The site on the glucose-specific PTS component EIIA from Chromobacteriaceae posed a problem of mixed chemistry: exposed methionine, valine and phenylalanine side chains lay beside acidic, basic and polar ones. A binder had to cover the greasy surface while leaving the charged groups with partners or access to water. All structures and binding effects described here came from computer prediction, not laboratory measurement.

The target sequence: MSSITLVAPFSGSVVALANVPDPVFSGLMMGDGLGLNPTSNTLIAPCDGTITQVARTGHALTLTAANGAEVLMHIGIDTVKLNGQGFKPLVRQGQQVKKGDKLIDVDFAGIKGKVPSLTSVVVIANSDEYTLSAKATGSLSAGQSAFMTVTSR

The starting binder, a helical miniprotein of 87 residues and the first working design: MSESRLERLLERLLDRLENVDPDDEELISRLIIYIATLLDMLFKSSERYVDYKRIATEAVKKVYKERGDSPEVRKAIEVFRRAIKKF

Predicted complex (target, then binder):
């Protein structure tokens, strides 16, 4: 049994996954996790790990943590349709990162109004193998606030 | 080689798309968009990318035949086609 605590990958206000405005995420089809309405513009690594996938459009990526949890971070809703506009990946597949490292710069001001929501999500793609606990509430500070705890079964 | 968790998610979404209520245009559209996103993420990391692209393309073609009358579904299909035709 091994446990990691993720820190907030953006500053912002927490959204329970059930309240994310997208039935694929809120229906747990991508895994269990937690949403966030961002107030900062740089996605940071919520834990140490290896970047395992980066969307070509720059709006999503995965990080594999030391305990094997596959952390999928998806920025905004429908942001794949922006075809990379507003997203600048700062990392590449295979790169090792430490908690707090910058991952993607996002021009939220420039994309607001072009997508239905800026609500972003962090899900554990293999969450059926983990227990998620201590999910945060309220307003968080990127890199400082605890976000949720991911424990291997 | 073991299957990545994103490959398993993609297979799950494809299965849902095949079994979705054909009148649920929102869920159909959302599933297509995230299938496109997962393919975009798997492009350089999956040995099975070409197979997944073919399977997903066939699934989306069937949706077009059944619900291509829906503007919402057509928009999602356009996003999918653009994502997979890149390069």
């Amino acid at each position: 049994m091994s446990s990691i605590t993720l820190v907030a990958p953006f500053s912002g206000s927490v959204v329970a996954l059930a309240n994310v405005p997208d039935p694929v995420f809120s229906g747990l089809m991508m895994g269990d996790g937690l949403g966030l309405n961002p107030t900062s513009n740089t996605l940071i690594a919520p834990c140490d790990g290896t970047i395992t996938q980066v969307a070509r459009t720059g709006h999503a990526l995965t990080l594999t943590a030391a305990n094997g949890a596959e952390v999928l971070m998806h920025i905004g809703i429908d942001t794949v349709k922006l075809n990379g506009q507003g997203f600048k990946p700062l990392v590449r597949q295979g790169q090792q990162v430490k908690k707090g490292d910058k991952l993607i710069d996002v021009d939220f001001a420039g994309i607001k109004g072009k997508v239905p929501s800026l609500t972003s999500v962090v899900v554990i793609a293999n969450s059926d193998e983990y227990t998620l606990s201590a999910k945060a509430t309220g307003s968080l500070s990127a890199g400082q606030s605890a976000f949720m705890t991911v424990t291997s079964r | 080689m073991s299957e990545s968790r994103l490959e398993r998610l993609l297979e799950r979404l494809l299965d849902r798309l095949e079994n979705v209520d054909p009148d649920d245009e929102e869920l159909i559209s959302r599933l297509i968009i995230y299938i496109a996103t997962l393919l975009d993420m798997l492009f350089k990391s999956s040995e099975r990318y070409v197979d997944y692209k073919r399977i997903a393309t066939e699934a989306v073609k069937k949706v077009y035949k059944e619900r291509g009358d829906s503007p919402e579904v057509r928009k999602a299909i356009e996003v999918f086609r653009r994502a997979i035709k890149k390069f």

The first mutant swapped Leu6 to Phe and Leu9 to Asp in the binder's first helix. Leu6 had rested on target Gln53 and Thr62, and Leu9 on target Met30 and Ala125. For this pair, predicted binding was far lower. Phe6 reached target Leu72 as well, but Asp9 lost Ala125, and the binder's Tyr34 came away from target Asp22. Burying a carboxylate against methionine was probably costly, though the larger ring may have contributed.

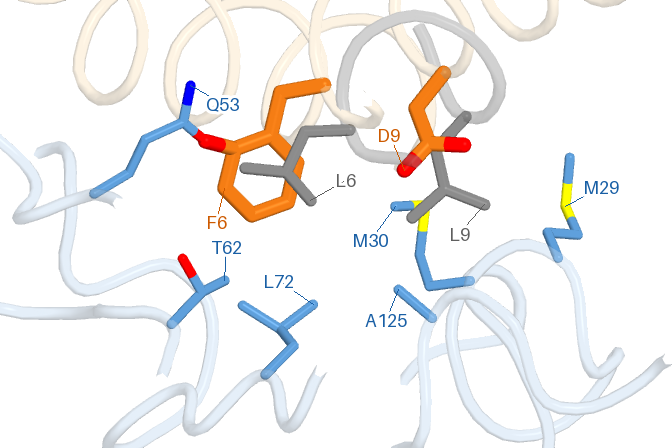
Leu6 to Phe and Leu9 to Asp near target Met30, Gln53, Thr62 and Ala125, with old side chains gray, new ones orange and target residues blue. In every panel, a dashed line is a polar contact in that particular model; the text follows the consensus of the predictions, so the two can differ.

Next came Leu13 to Ile and Lys86 to Trp. Leu13 had lain against target Met29 and Met30, while Lys86 had hydrogen-bonded to target Asn83. Once these swaps were made, the binder was predicted to grip about as tightly as the working design, which stayed in place. Ile13 kept the methionine contacts, as suited a similar hydrocarbon. Trp86 found no stable partner, suggesting that the lysine's bond had mattered little.

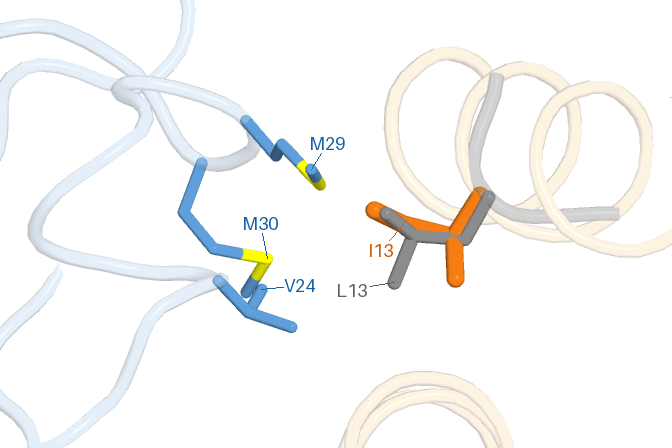
Leu13 to Ile beside target Val24, Met29 and Met30.

Glu26 to Val was paired with Ser45 to Ala. Glu26, in the second helix, had touched target Pro23, and the loop residue Ser45 had grazed target Thr52, Gln53 and Gln93. Given these swaps, the binder was expected to bind no differently, and neither was kept. Val26 still met Pro23 and Ala45 remained peripheral, so the lost polar groups had apparently added little.

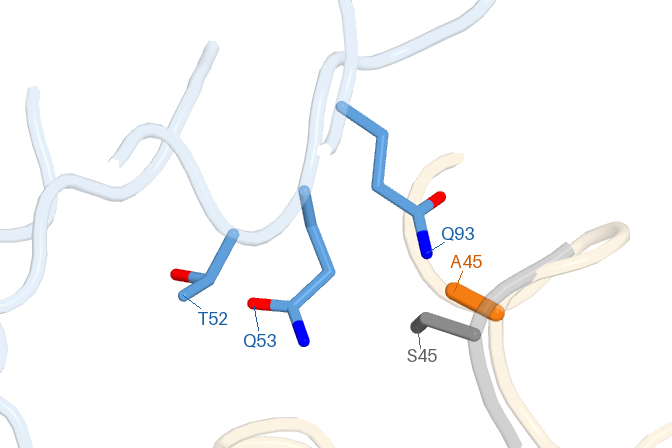
Ser45 to Ala near target Thr52, Gln53 and Gln93.

Another mutant combined Leu27 to Asn with Lys44 to Arg. Leu27 had leaned on target Met29, whereas Lys44 had only brushed target Gln93. The prediction was a large regression from the working design. Asn27 held no lasting contact, and the binder's Leu31 left target Val24. Since Arg44 stayed as marginal as the lysine, lost hydrophobic cover over Met29 was the likelier cause.

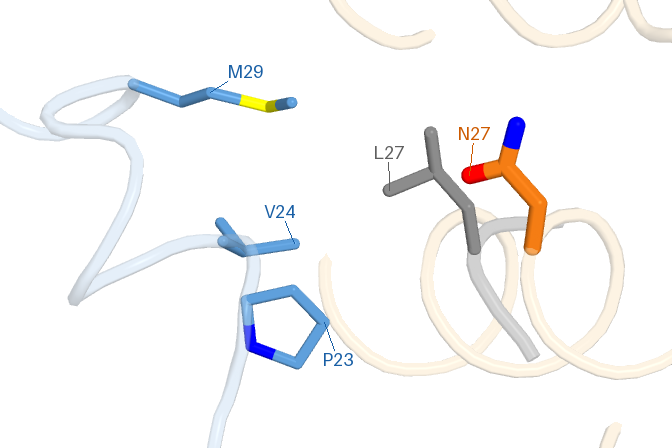
Leu27 to Asn near target Pro23, Val24 and Met29.

Leu6 to Ala and Ser45 to Arg altered the leucine seated on target Gln53 and Thr62 and the serine at the edge near target Gln93. Computed binding was weakened relative to the working design. Arg45 gained a hydrogen bond to Gln93, but Ala6 scarcely reached Gln53 and lost Thr62. An exposed bond probably could not repay the gap left by the leucine.

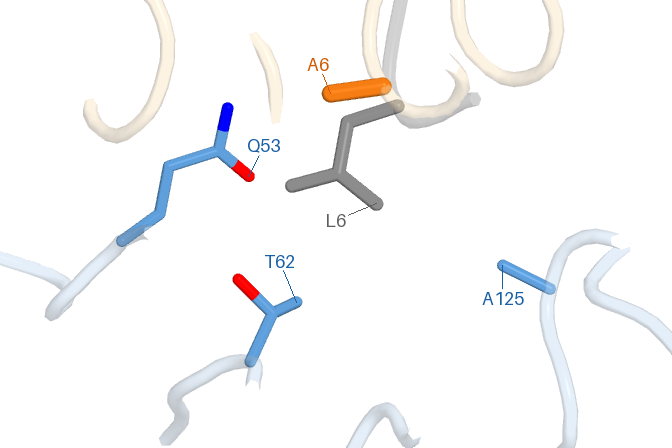
Leu6 to Ala near target Gln53, Thr62 and Ala125.

Arg16 to Phe came with Leu38 to Lys. Arg16 had lain along target Met29, and Leu38 against target Met30. For this mutant, modelled binding was far lower. No reliable bound arrangement emerged, so new contacts could not be read. Forcing lysine's charge onto the methionine was a plausible cause, but Phe16 could not be cleared.

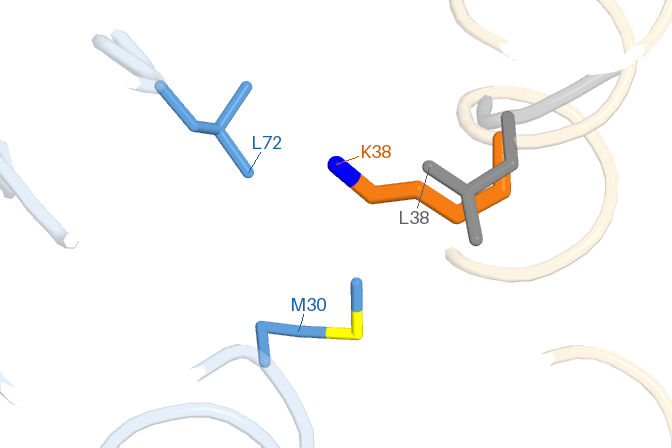
Leu38 to Lys beside target Met30 and Leu72.

Leu9 to Val was joined by Arg30 to Gln. Leu9 had covered target Met30 and Ala125, while Arg30 had formed salt bridges with target Asp22 and Asp78 and touched target Pro23. With both made, the binder was predicted to grip more tightly, and this mutant became the working design. Val9 preserved the packing, Gln30 hydrogen-bonded to the same aspartates, and the binder's Thr37 gained a bond to target His59. Smaller side chains may have let the helices settle better, although neither swap was tested alone.

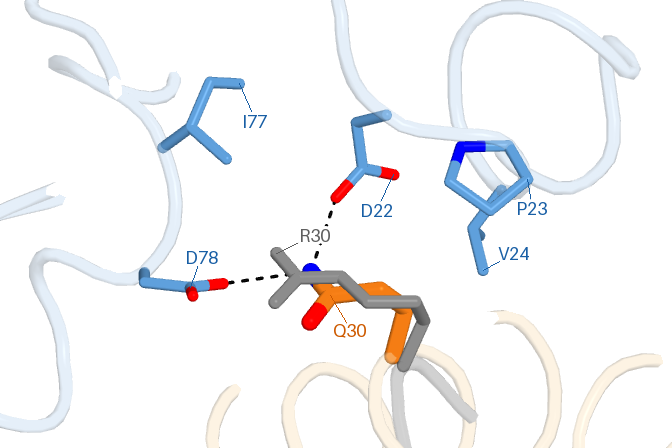
Arg30 to Gln among target Asp22, Pro23 and Asp78.

On that background came Arg5 to Pro and Lys44 to Arg. Arg5 had rested against target Glu70 and Asn126, and Lys44 had skimmed target Gln93. Given this pair, the binder was expected to bind better, and both swaps entered the working design. Pro5 kept those neighbors and added target Ala125, while Arg44 still hardly touched Gln93. Proline is often tolerated in a helix's first turn and may have supplied a compact, rigid contact, though its share of the gain was not isolated.

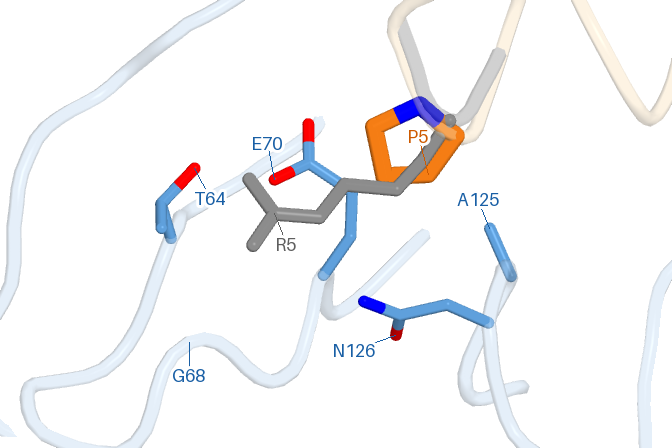
Arg5 to Pro near target Glu70, Ala125 and Asn126.

Arg8 to Pro and Leu13 to Arg fell farther along that helix. Arg8 had made a salt bridge with target Glu129, and Leu13 had covered target Met29 and Met30. The modelled result was a severe regression, with no dependable placement of the binder. Proline this deep could have disrupted the helix, and arginine could have put charge on the methionines; either might have sufficed.

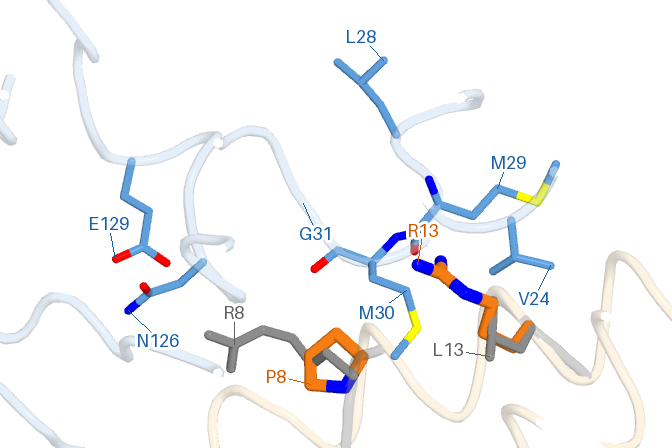
Leu13 to Arg and Arg8 to Pro, laid onto the working design's pose, near target Met29, Met30 and Glu129.

Arg8 to Lys, with Asp51 to Gly, revisited the partner of target Glu129 and changed a third-helix residue that had no regular target contact. Predicted binding was essentially unchanged, and the working design stood. Lys8 only grazed Glu129 and Gly51 remained out of contact, which suggested that the salt bridge was dispensable.

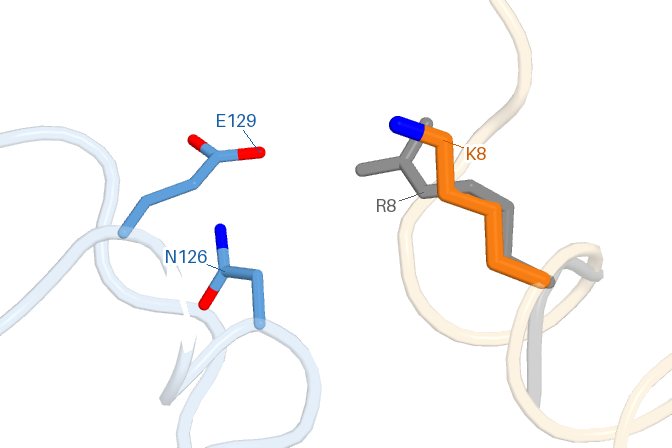
Arg8 to Lys near target Asn126 and Glu129.

Ile33 to His accompanied Tyr34 to Phe. Ile33 had brushed target Asp78 and Val80. Tyr34 had nestled among target Asp22, Val24, Phe25, Met30 and His74, hydrogen-bonding to Asp22. For these swaps, computed binding held steady, and they were not adopted. Phe34 retained the packing without the bond, while His33 bonded to Asp78 and packed on Val80. Either the hydroxyl mattered little or the histidine compensated.

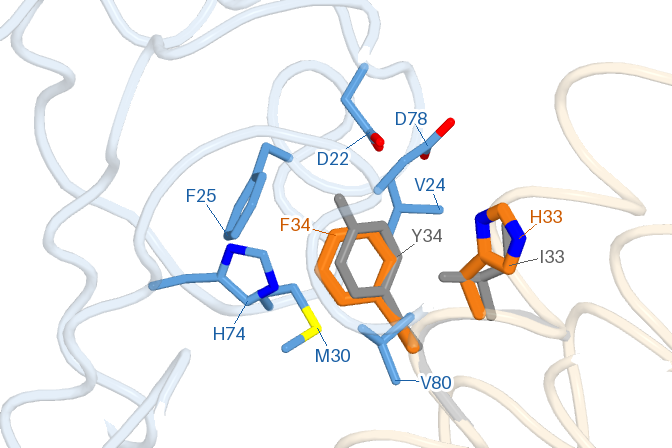
Tyr34 to Phe and Ile33 to His among target Asp22, Phe25, His74, Asp78 and Val80.

Leu6 to His and Arg44 to Gln replaced the leucine on target Gln53 and Thr62 and the arginine just reaching target Gln93. Once they were made, the binder was predicted to grip far more loosely than the working design. His6 hydrogen-bonded to Gln53 and Thr62, and Gln44 stayed marginal, but the binder's Tyr34 lost target Met30 and its Met41 lost target Leu72. Together with the Phe and Ala mutants, this suggested that position 6 needed leucine's size and shape, although each carried a second swap.

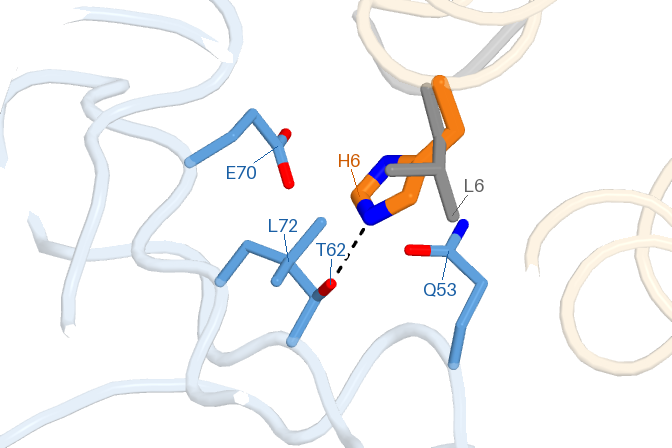
Leu6 to His beside target Gln53, Thr62 and Leu72.

Arg12 to Gln was tried with Phe87 to Trp. Arg12 had hydrogen-bonded to the backbone of target Met29, and the terminal Phe87 had touched target Arg56. So altered, the binder was expected to bind much as before, and the working design was retained. Gln12 barely reached Met29 and Trp87 made no persistent contact, so both original interactions seemed minor.

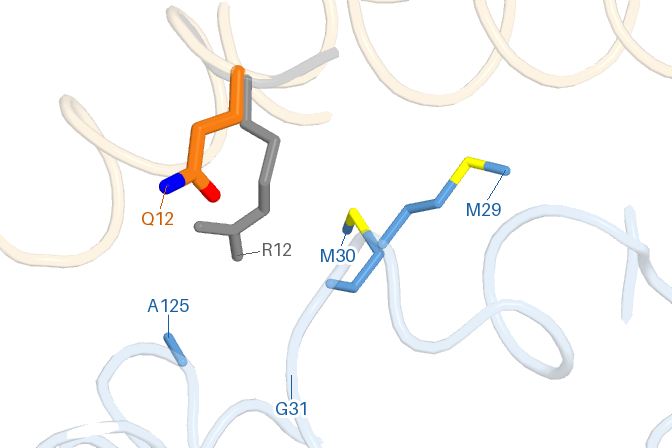
Arg12 to Gln near target Met29, Met30 and Gly31.

Gln30 to Asn was combined with Tyr34 to Phe. Both old residues had hydrogen-bonded to target Asp22, Gln30 also to target Asp78, and Tyr34 had filled the patch around target Phe25. The prediction showed no real change from the working design, which remained. Asn30 touched Asp22 and target Pro23 without bonding, and Phe34 kept the ring's contacts. With His33 absent this time, the result argued that packing mattered more than these hydrogen bonds.

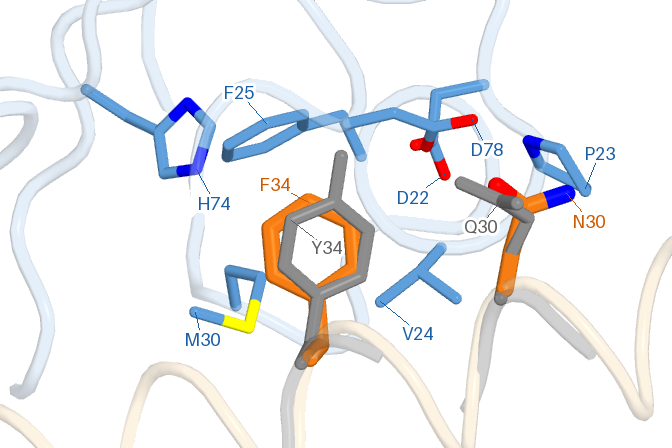
Tyr34 to Phe and Gln30 to Asn near target Asp22, Pro23, Phe25 and Asp78.

Lys75 to Ser and Ala83 to Glu changed fourth-helix residues that had no steady target contact in the working design. Computed binding improved, and this mutant became the working design. Ser75 hydrogen-bonded to target Lys81, while Glu83 formed a salt bridge with target Arg56 and packed on target Val80. The binder's Arg82 also gained bonds to target Asn83 and the Val80 backbone, despite nearing Arg56. Removing a positive charge and adding a negative one plausibly suited this basic edge, with the credit undivided.

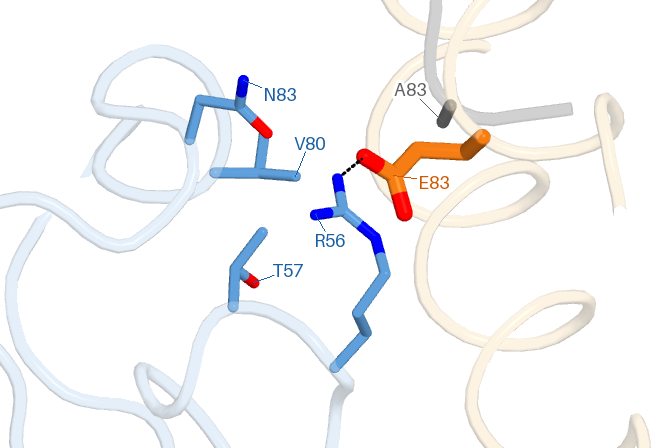
Ala83 to Glu near target Arg56, Thr57, Val80 and Asn83.

Ser46 to Asp and Lys86 to Asn were then made in loops. Ser46 had no consistent target contact, and Lys86 sat close to the like charge of target Arg56. For this pair, predicted binding was lower, and both were discarded. Neither new residue engaged the target, while the binder's Arg82 lost its bond to target Asn83 and its Glu83 left target Val80. Relieving a repulsion might have been expected to help, and the contacts did not explain why the fourth helix loosened.

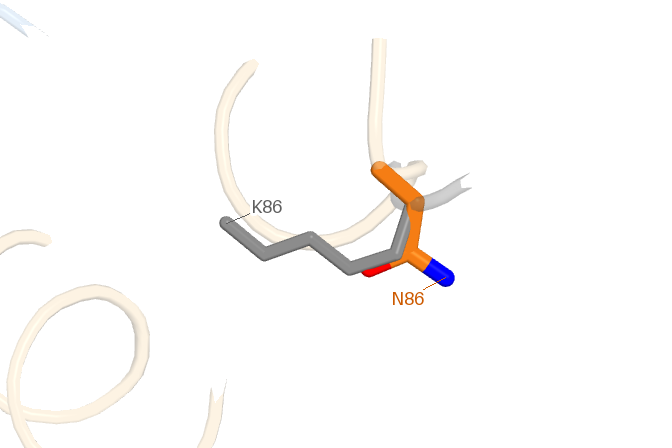
Lys86 to Asn, with no target residue close enough to be drawn.

The best design overall carried Arg5 to Pro, Leu9 to Val, Arg30 to Gln, Lys44 to Arg, Lys75 to Ser and Ala83 to Glu. It was predicted to bind far better than the start, with a confidently modelled interface.

Its sequence: MSESPLERVLERLLDRLENVDPDDEELISQLIIYIATLLDMLFRSSERYVDYKRIATEAVKKVYKERGDSPEVRSAIEVFRREIKKF

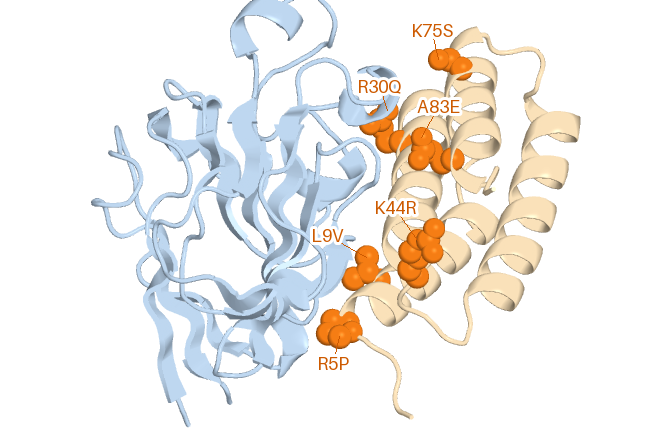
The final complex, with the target pale blue, the binder pale orange and side chains that differed from the start as orange spheres.

The predictions favored, above all, hydrocarbon cover for target Met29 and Met30: valine at binder position 9, leucine or isoleucine at 13, and leucine at 27 and 38. They favored leucine at 6 against target Gln53 and Thr62, and accepted tyrosine or phenylalanine at 34 over target Val24, Phe25 and His74. Binder Asp40 and Met41 held the stretch from target Gln53 to Leu61 but were never varied. Around this core, the improved designs had proline at 5, a neutral amide at 30 facing the target's aspartates, and serine at 75 and glutamate at 83 facing target Lys81 and Arg56. Because swaps came in pairs, these preferences remained inferences. The predictions argued against charged or polar replacements in the methionine cover, rings or alanine at 6, and probably proline deep in the first helix, and they gave little reason to trade close packing for an extra hydrogen bond.